Mutating a nanobody against the putative HNH nuclease YajD

The surface that the nanobody covered on YajD, a putative HNH nuclease from Clostridium, was almost entirely helical. Much of it lay near the C terminus, where isoleucine, leucine and methionine side chains sat among charged ones, and a short stretch from the middle of the chain completed it. Nothing here was measured: the structures were predicted, and every judgment about binding was drawn from them.

Target sequence: MIYKQCNKCGKRVEADKQCECIIKAKKNYYKDYKKNRNDNKEQSFYSSKDWITIRDTIKTKDNSVCIGCLMNNSISNVDYVHHIETIKDNWNKRLDKDNLICLCSSCHRKVHDMYNKSSIDKRLMQEELFGLIEKFKKEYL

Starting nanobody sequence: QVQLQESGGGLVQAGGSLRLSCAASGNSFSNRGVGWYRQAPGKEREFVAAIFRDGETDYADSVKGRFTISRDNAKNTVYLQMNSLKPEDTAVYYCASNPLYYWGQGTQVTVSS

A model of the two together, with the target as the first chain:
């Protein structure tokens, strides 16, 4: 049996085979490539003029306050303009003003906790947020 | 702010039935779903049933076929009909339409063997 030394890790392997470290590195590279492509699409959207324009328009229209807190009789500054259906859920609604809600960090964290609990909890949270937007429009616009 | 009031809990023998109500002031149920959750002592709160604004319903596997969620929009009330109750259904039951701020006190359901 003829052996060779792996030029990456130095381990002795059969000459007609690939080292385990090379196989693992290829698997990890492909996994990272797929992740980076999805991250780049999201980063491109959040850097886009269209997003920045509608985000700032929504903040100004809502007087820079968290809609969750406002509808619960308290005042907090907005920290995020949240996509109720996320851009991964529905790309076509990424610029839809009726899919966007101003939230403070505390409300935003609670929303994401519900989104991460289950698909049913996520859908219930989404329907609550749409209801808050409709109530806000009725009372303030 | 919408206030939610759960009612209809109590003590019942295994195999019995109870009907829970979740009443709200205002129009909180008109454009949103409502969920029922329960929490047994020492356990995390778990999902039981949901009714969405389009009328679609969903249930936890442990209650399918025994529990029925329904809504009366004219009364701003959601109901949970619980049939064929088991001791493992013993819990405090909560309805939720504003999970951002407040889970009410709930209503106790106790099922004896």

Each mutant was made from, and compared with, the best design so far, called the template.

The first mutant was R32Y+G33T+F52H. In CDR1, Arg32 formed a salt bridge with target Glu128 and touched Gly131, while the Gly33 backbone hydrogen-bonded to target Glu127. In CDR2, Phe52 lay across target Arg123, Leu124 and Glu127. The mutant scored far below the template. It could not be placed reliably on the target, and no single mutation could be blamed.

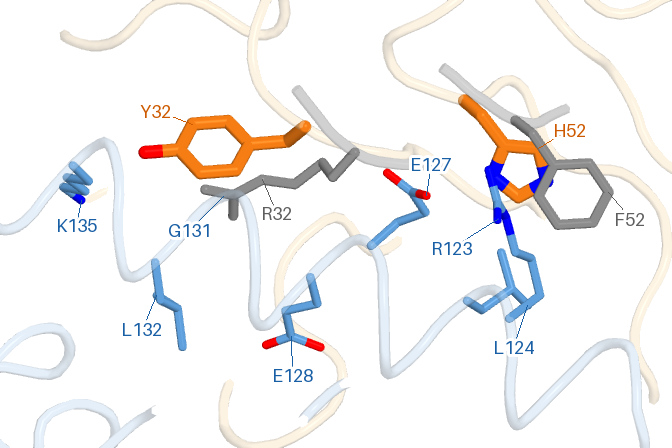
R32Y and F52H near target Arg123, Leu124, Glu127 and Glu128, with old side chains gray, new ones orange and target residues blue. Dashes in these pictures mark polar contacts in a single prediction; the text follows the consensus of the predictions, so the two can differ.

R32L+F52D+N98K changed the same arginine and phenylalanine, along with Asn98 in CDR3, which rested against target Glu128. The combination was predicted to weaken binding greatly. No dependable complex emerged, so the loss of the salt bridge or the aromatic ring was only a possible cause.

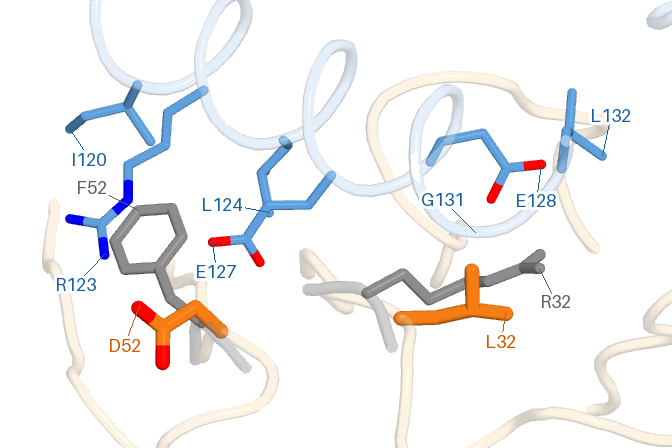
R32L and F52D with target Arg123, Leu124, Glu127 and Glu128.

A50E replaced a CDR2 alanine that touched target Leu124. It was predicted to be severely damaging. The binding mode became uncertain, probably because a larger, charged side chain fitted poorly where a methyl group had met a leucine.

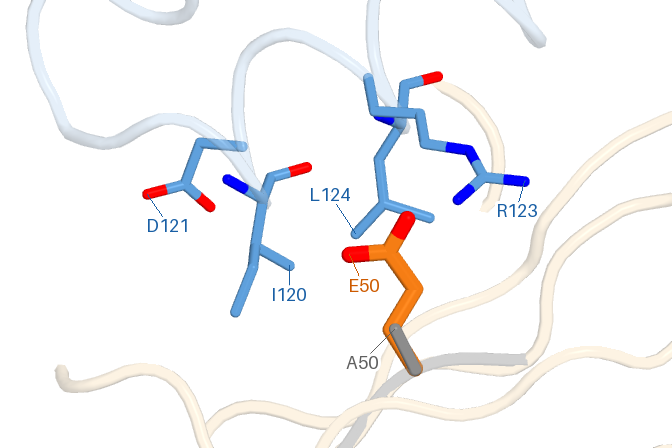
A50E beside target Ile120, Asp121, Arg123 and Leu124.

E56Y altered the CDR2 glutamate that formed a salt bridge with target Arg123. This mutant scored below the template. The tyrosine only grazed the arginine, suggesting that a ring was a poor substitute for the complementary charge.

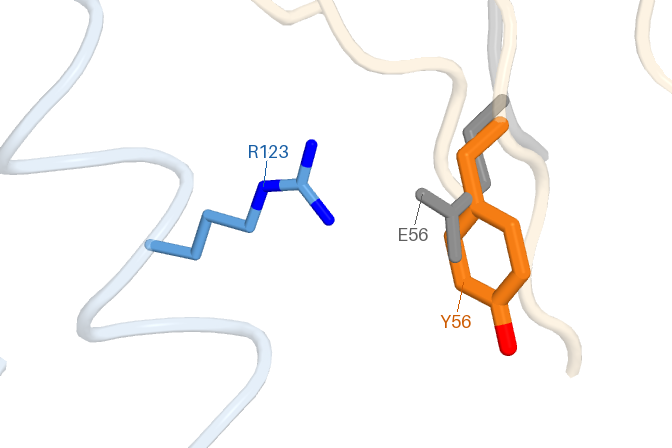
E56Y beside target Arg123.

F52Q+D58K+Y101N involved the Phe52 ring on the target helix, Asp58 of CDR2 against target Ile120, and Tyr101 of CDR3. That tyrosine hydrogen-bonded to the target backbone at Gly68 and Cys69 and leaned on Asn72 and Cys107. The mutations were predicted to diminish binding sharply. With no trustworthy model of the complex, their separate effects remained unknown.

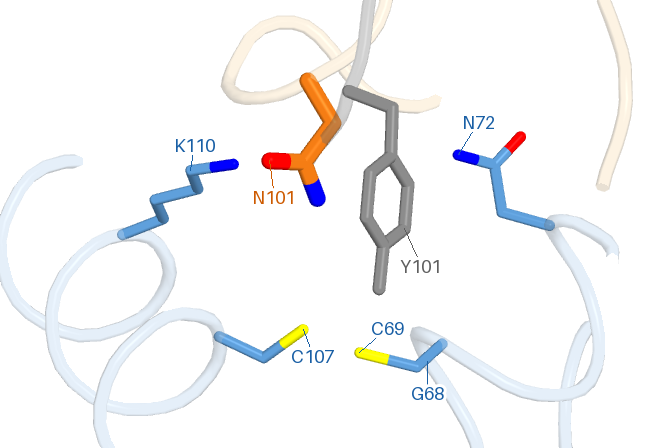
Y101N among target Gly68, Cys69, Asn72 and Cys107.

D58Y changed only the aspartate lying against target Ile120. It scored about level with the template and was not kept. The tyrosine still touched that isoleucine, and the nanobody's Phe52 now reached it too, but the added contact brought no evident gain.

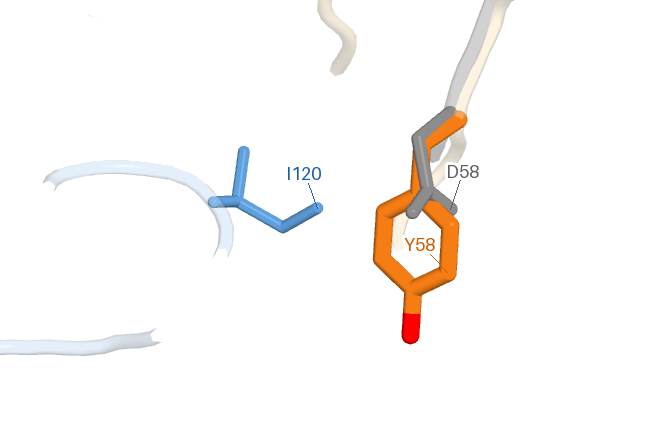
D58Y beside target Ile120.

P99S replaced a CDR3 proline nestled against target Met114, Met125 and Glu128. It was predicted to boost binding, and the mutant became the template. Ser99 hydrogen-bonded to target Glu128 through side chain and backbone, and the neighboring Leu100 backbone joined in, while the nanobody's Arg32 lost its salt bridge to that glutamate. Proline has neither a backbone NH nor a hydroxyl, so serine probably gave the loop a better way to satisfy the carboxylate.

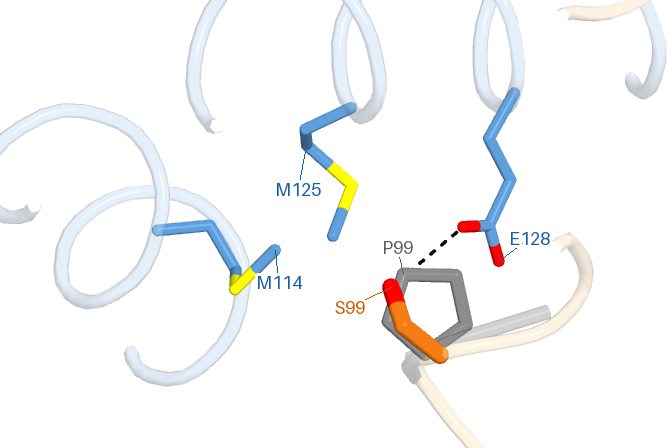
P99S with target Met114, Met125 and Glu128.

Next came A50I+L100M+Y101F. Ala50 touched target Leu124, Leu100 lay against target Lys110 and Met125, and Tyr101 bonded to the target backbone at Gly68 and Cys69. The mutant scored far below the template and had no convincing placement. Crowding at position 50 or removal of the tyrosine hydroxyl could have contributed, but neither was tested alone.

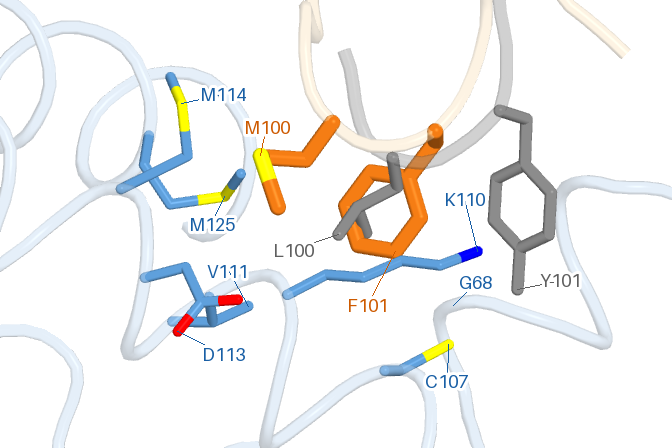
L100M and Y101F near target Gly68, Cys107, Lys110 and Met125.

F52Y added a hydroxyl to the ring covering target Arg123, Leu124 and Glu127. It was predicted to be tolerated, with no real change, and the template stayed. Tyrosine met the same residues, which suggested that the shared aromatic ring did the work.

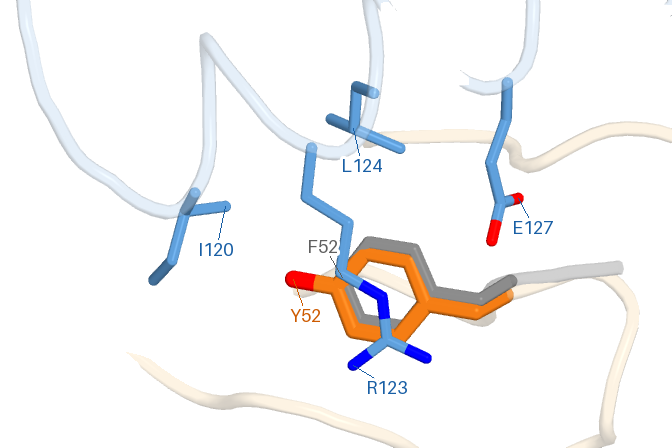
F52Y against target Ile120, Arg123, Leu124 and Glu127.

R53K exchanged a CDR2 arginine that rested on target Glu127 and hydrogen-bonded to it through the backbone. The mutant scored above the template and replaced it. Lys53 kept the backbone bond but gave up the packing, so the contacts did not explain the gain.

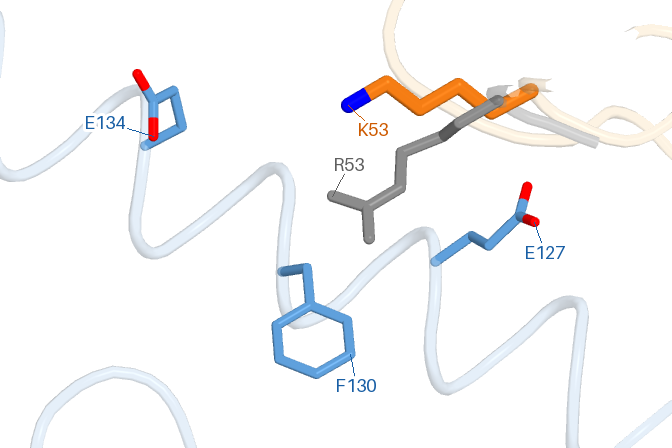
R53K near target Glu127, Phe130 and Glu134.

F52E put a carboxylate in place of the ring lying on target Arg123, Leu124 and Glu127. It was predicted to weaken binding severely, and the nanobody's position became uncertain. Glutamate presumably removed nonpolar cover from the leucine while bringing a like charge near target Glu127.

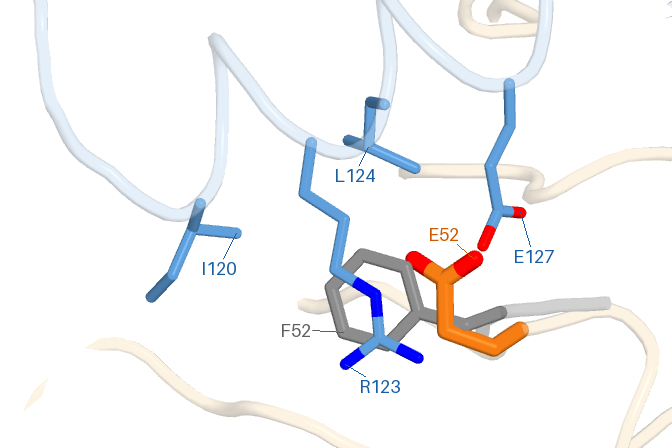
F52E with target Ile120, Arg123, Leu124 and Glu127.

In G33L+A50I+Y101F, the original glycine bonded to target Glu127, the alanine touched target Leu124, and the tyrosine bonded to target Gly68 and Cys69. This mutant scored far below the template, with no reliable complex to inspect. It shared A50I+Y101F with an earlier low-scoring mutant, although the extra bulk at position 33 could also have mattered.

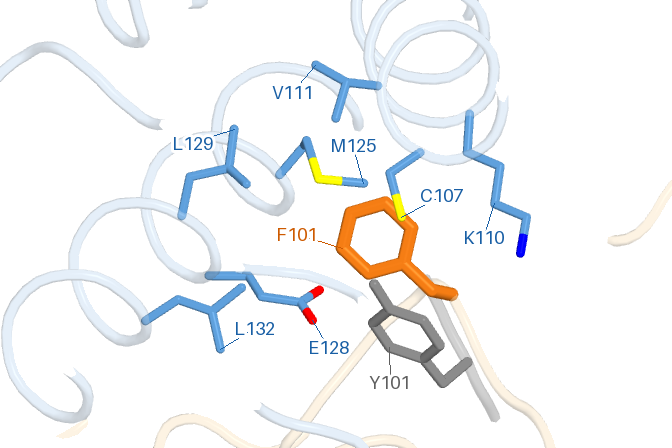
Y101F near target Cys107, Met125, Leu129 and Leu132.

F52Y was then tried with Lys53 alongside, the phenylalanine still lying across target Arg123, Leu124 and Glu127. Again it scored about the same as the template and was not adopted. The ring's contacts were preserved, as they had been beside Arg53.

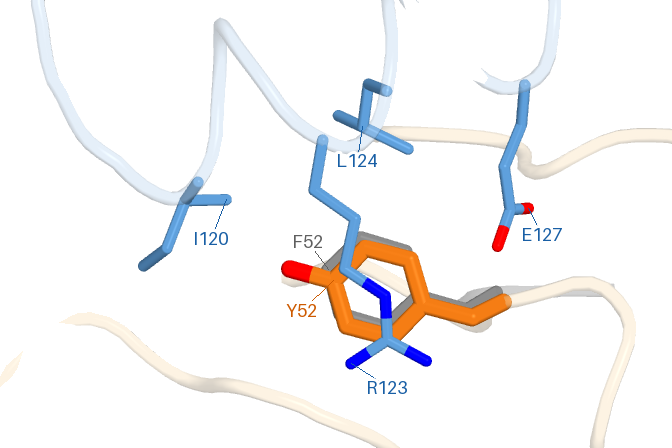
F52Y beside target Ile120, Arg123, Leu124 and Glu127.

K53Y replaced the lysine whose backbone bonded to target Glu127. It was predicted to diminish binding. The bond survived, leaving no obvious cause among the contacts. A positive side chain may have suited this acidic neighborhood, though charge alone could not explain why lysine had outscored arginine.

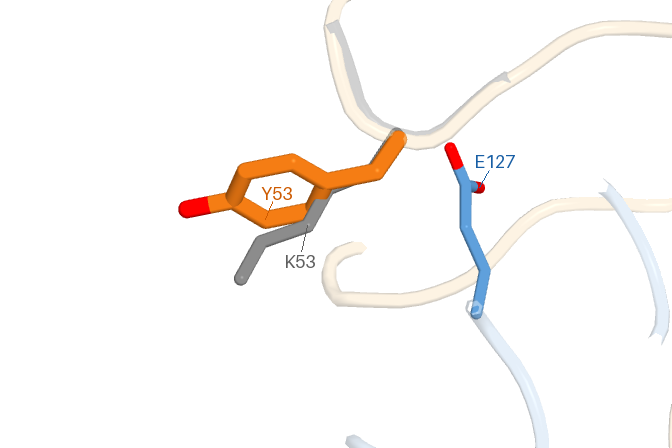
K53Y beside target Glu127.

F52Y+K53R+L100R combined changes at the CDR2 residues on target Glu127 with one at Leu100, which touched target Lys110 and Met125 and made backbone bonds to Lys110 and Glu128. The mutant scored far below the template. Tyr52 kept the ring's contacts, Arg53 reached target Phe130 and Arg32 regained its salt bridge, but Arg100 only skimmed the surface. Ser99 lost its bonds to target Glu128, and Tyr101 its bond to target Gly68. L100R was a likely culprit, putting positive charge near target Lys110, but it was never isolated, and K53R also undid an earlier gain.

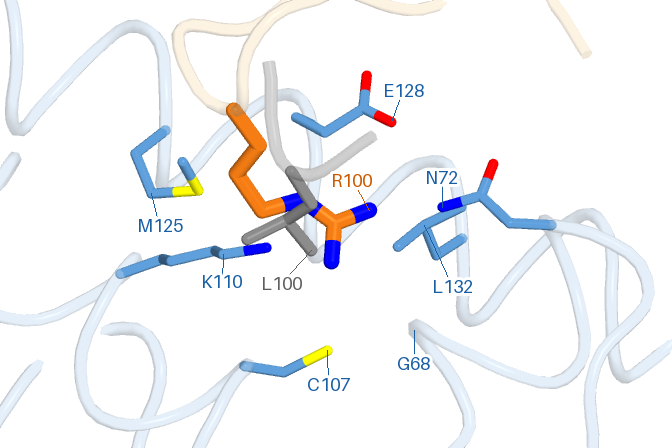
L100R among target Cys107, Lys110, Met125 and Glu128.

R32Q changed the CDR1 arginine, which in this template simply rested on target Glu127. It was predicted to be neutral and was not carried forward. Glutamine made the same contact, although Tyr101 lost its bond to target Gly68. With the salt bridge already absent, the charge seemed dispensable here.

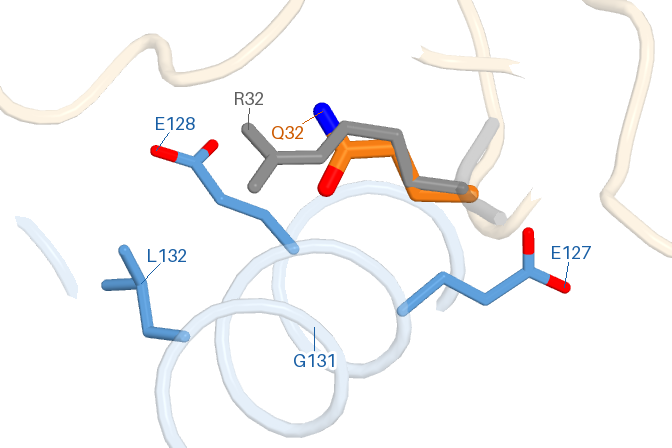
R32Q near target Glu127, Glu128, Gly131 and Leu132.

D58Y+N98G+Y101W altered the aspartate on target Ile120, an asparagine that now only brushed target Glu128, and the tyrosine bonded to target Gly68 and Cys69. It was predicted to strengthen binding and became the template. Trp101 gave up those hydrogen bonds but stayed against target Gly68, Asn72 and Cys107 and extended to Met125, Leu129 and Leu132. Tyr58 touched target Ile120, and Gly98 made little contact. Elsewhere, the nanobody's Gly26 backbone bonded to target Lys135 and Arg32 recovered its salt bridge, while the bonds from Ser99 to target Glu128 and from Leu100 to target Lys110 disappeared. Broader nonpolar burial by the indole, perhaps eased by a flexible glycine, was a plausible reason, but the credit belonged to the mutations as a set.

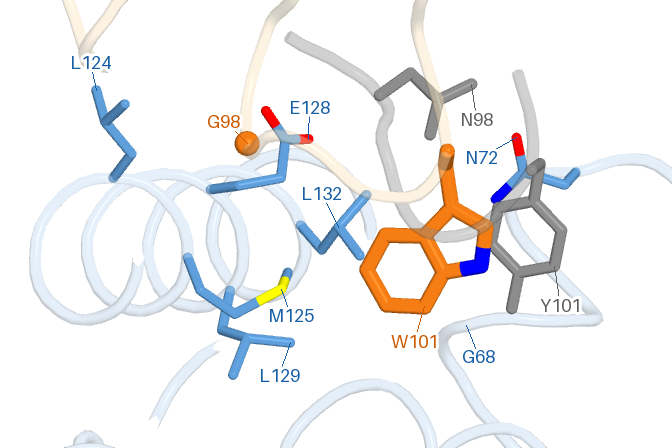
Y101W and N98G with target Gly68, Asn72, Met125, Glu128, Leu129 and Leu132.

E56D shortened the acidic side chain paired with target Arg123. It scored on a par with the template, which was retained. Aspartate preserved the salt bridge, so, taken with E56Y, charge appeared to matter more than length.

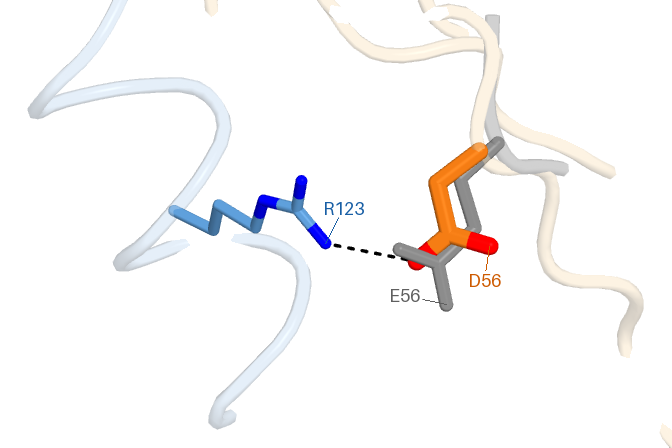
E56D beside target Arg123.

The best design overall carried R53K+D58Y+N98G+P99S+Y101W. It scored far above the starting nanobody, and its interface was predicted with confidence.

Final nanobody sequence: QVQLQESGGGLVQAGGSLRLSCAASGNSFSNRGVGWYRQAPGKEREFVAAIFKDGETYYADSVKGRFTISRDNAKNTVYLQMNSLKPEDTAVYYCASGSLWYWGQGTQVTVSS

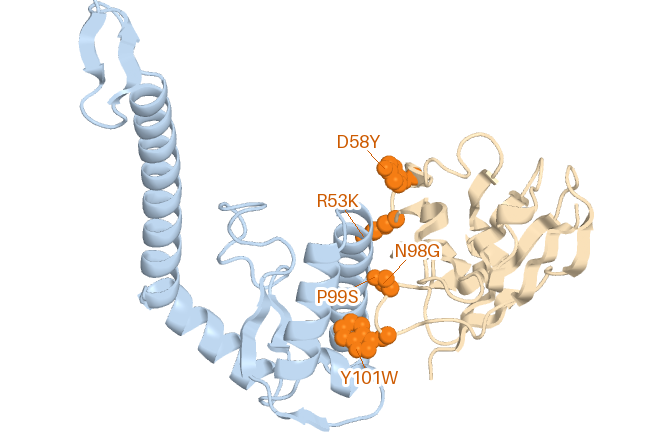
The whole final complex, with the target pale blue, the nanobody pale orange and side chains that differ from the start as orange spheres.

Along the target helix from Ile120 to Glu128, the predictions favored close nonpolar packing bordered by complementary charges. The nanobody did best with phenylalanine or tyrosine at position 52, a small alanine at 50 facing target Leu124, lysine at 53 near target Glu127, and either acidic residue at 56 to pair with target Arg123. Its Asp54 also paired with that arginine, and framework Tyr37 and Phe47 met target Asp121 and Ile120 respectively, though these positions were never varied. Position 58 accepted aspartate or tyrosine, and position 32 accepted glutamine in a template lacking its salt bridge.

In CDR3, the predictions favored serine over proline at 99, with leucine retained at 100 against target Lys110 and Met125. Tryptophan at 101, favored in company with Gly98 and Tyr58, reached the nonpolar patch around target Leu129 and Leu132. Target Glu128 appeared to want polar partners, supplied in the final model by the nanobody's Arg32 and Ser97.

The clearest things to avoid were glutamate at nanobody positions 50 and 52 and tyrosine at 53 and 56. Larger residues at 33, isoleucine at 50, methionine or arginine at 100, and phenylalanine or asparagine at 101 appeared only in combinations predicted to weaken binding, so the case against each was less certain.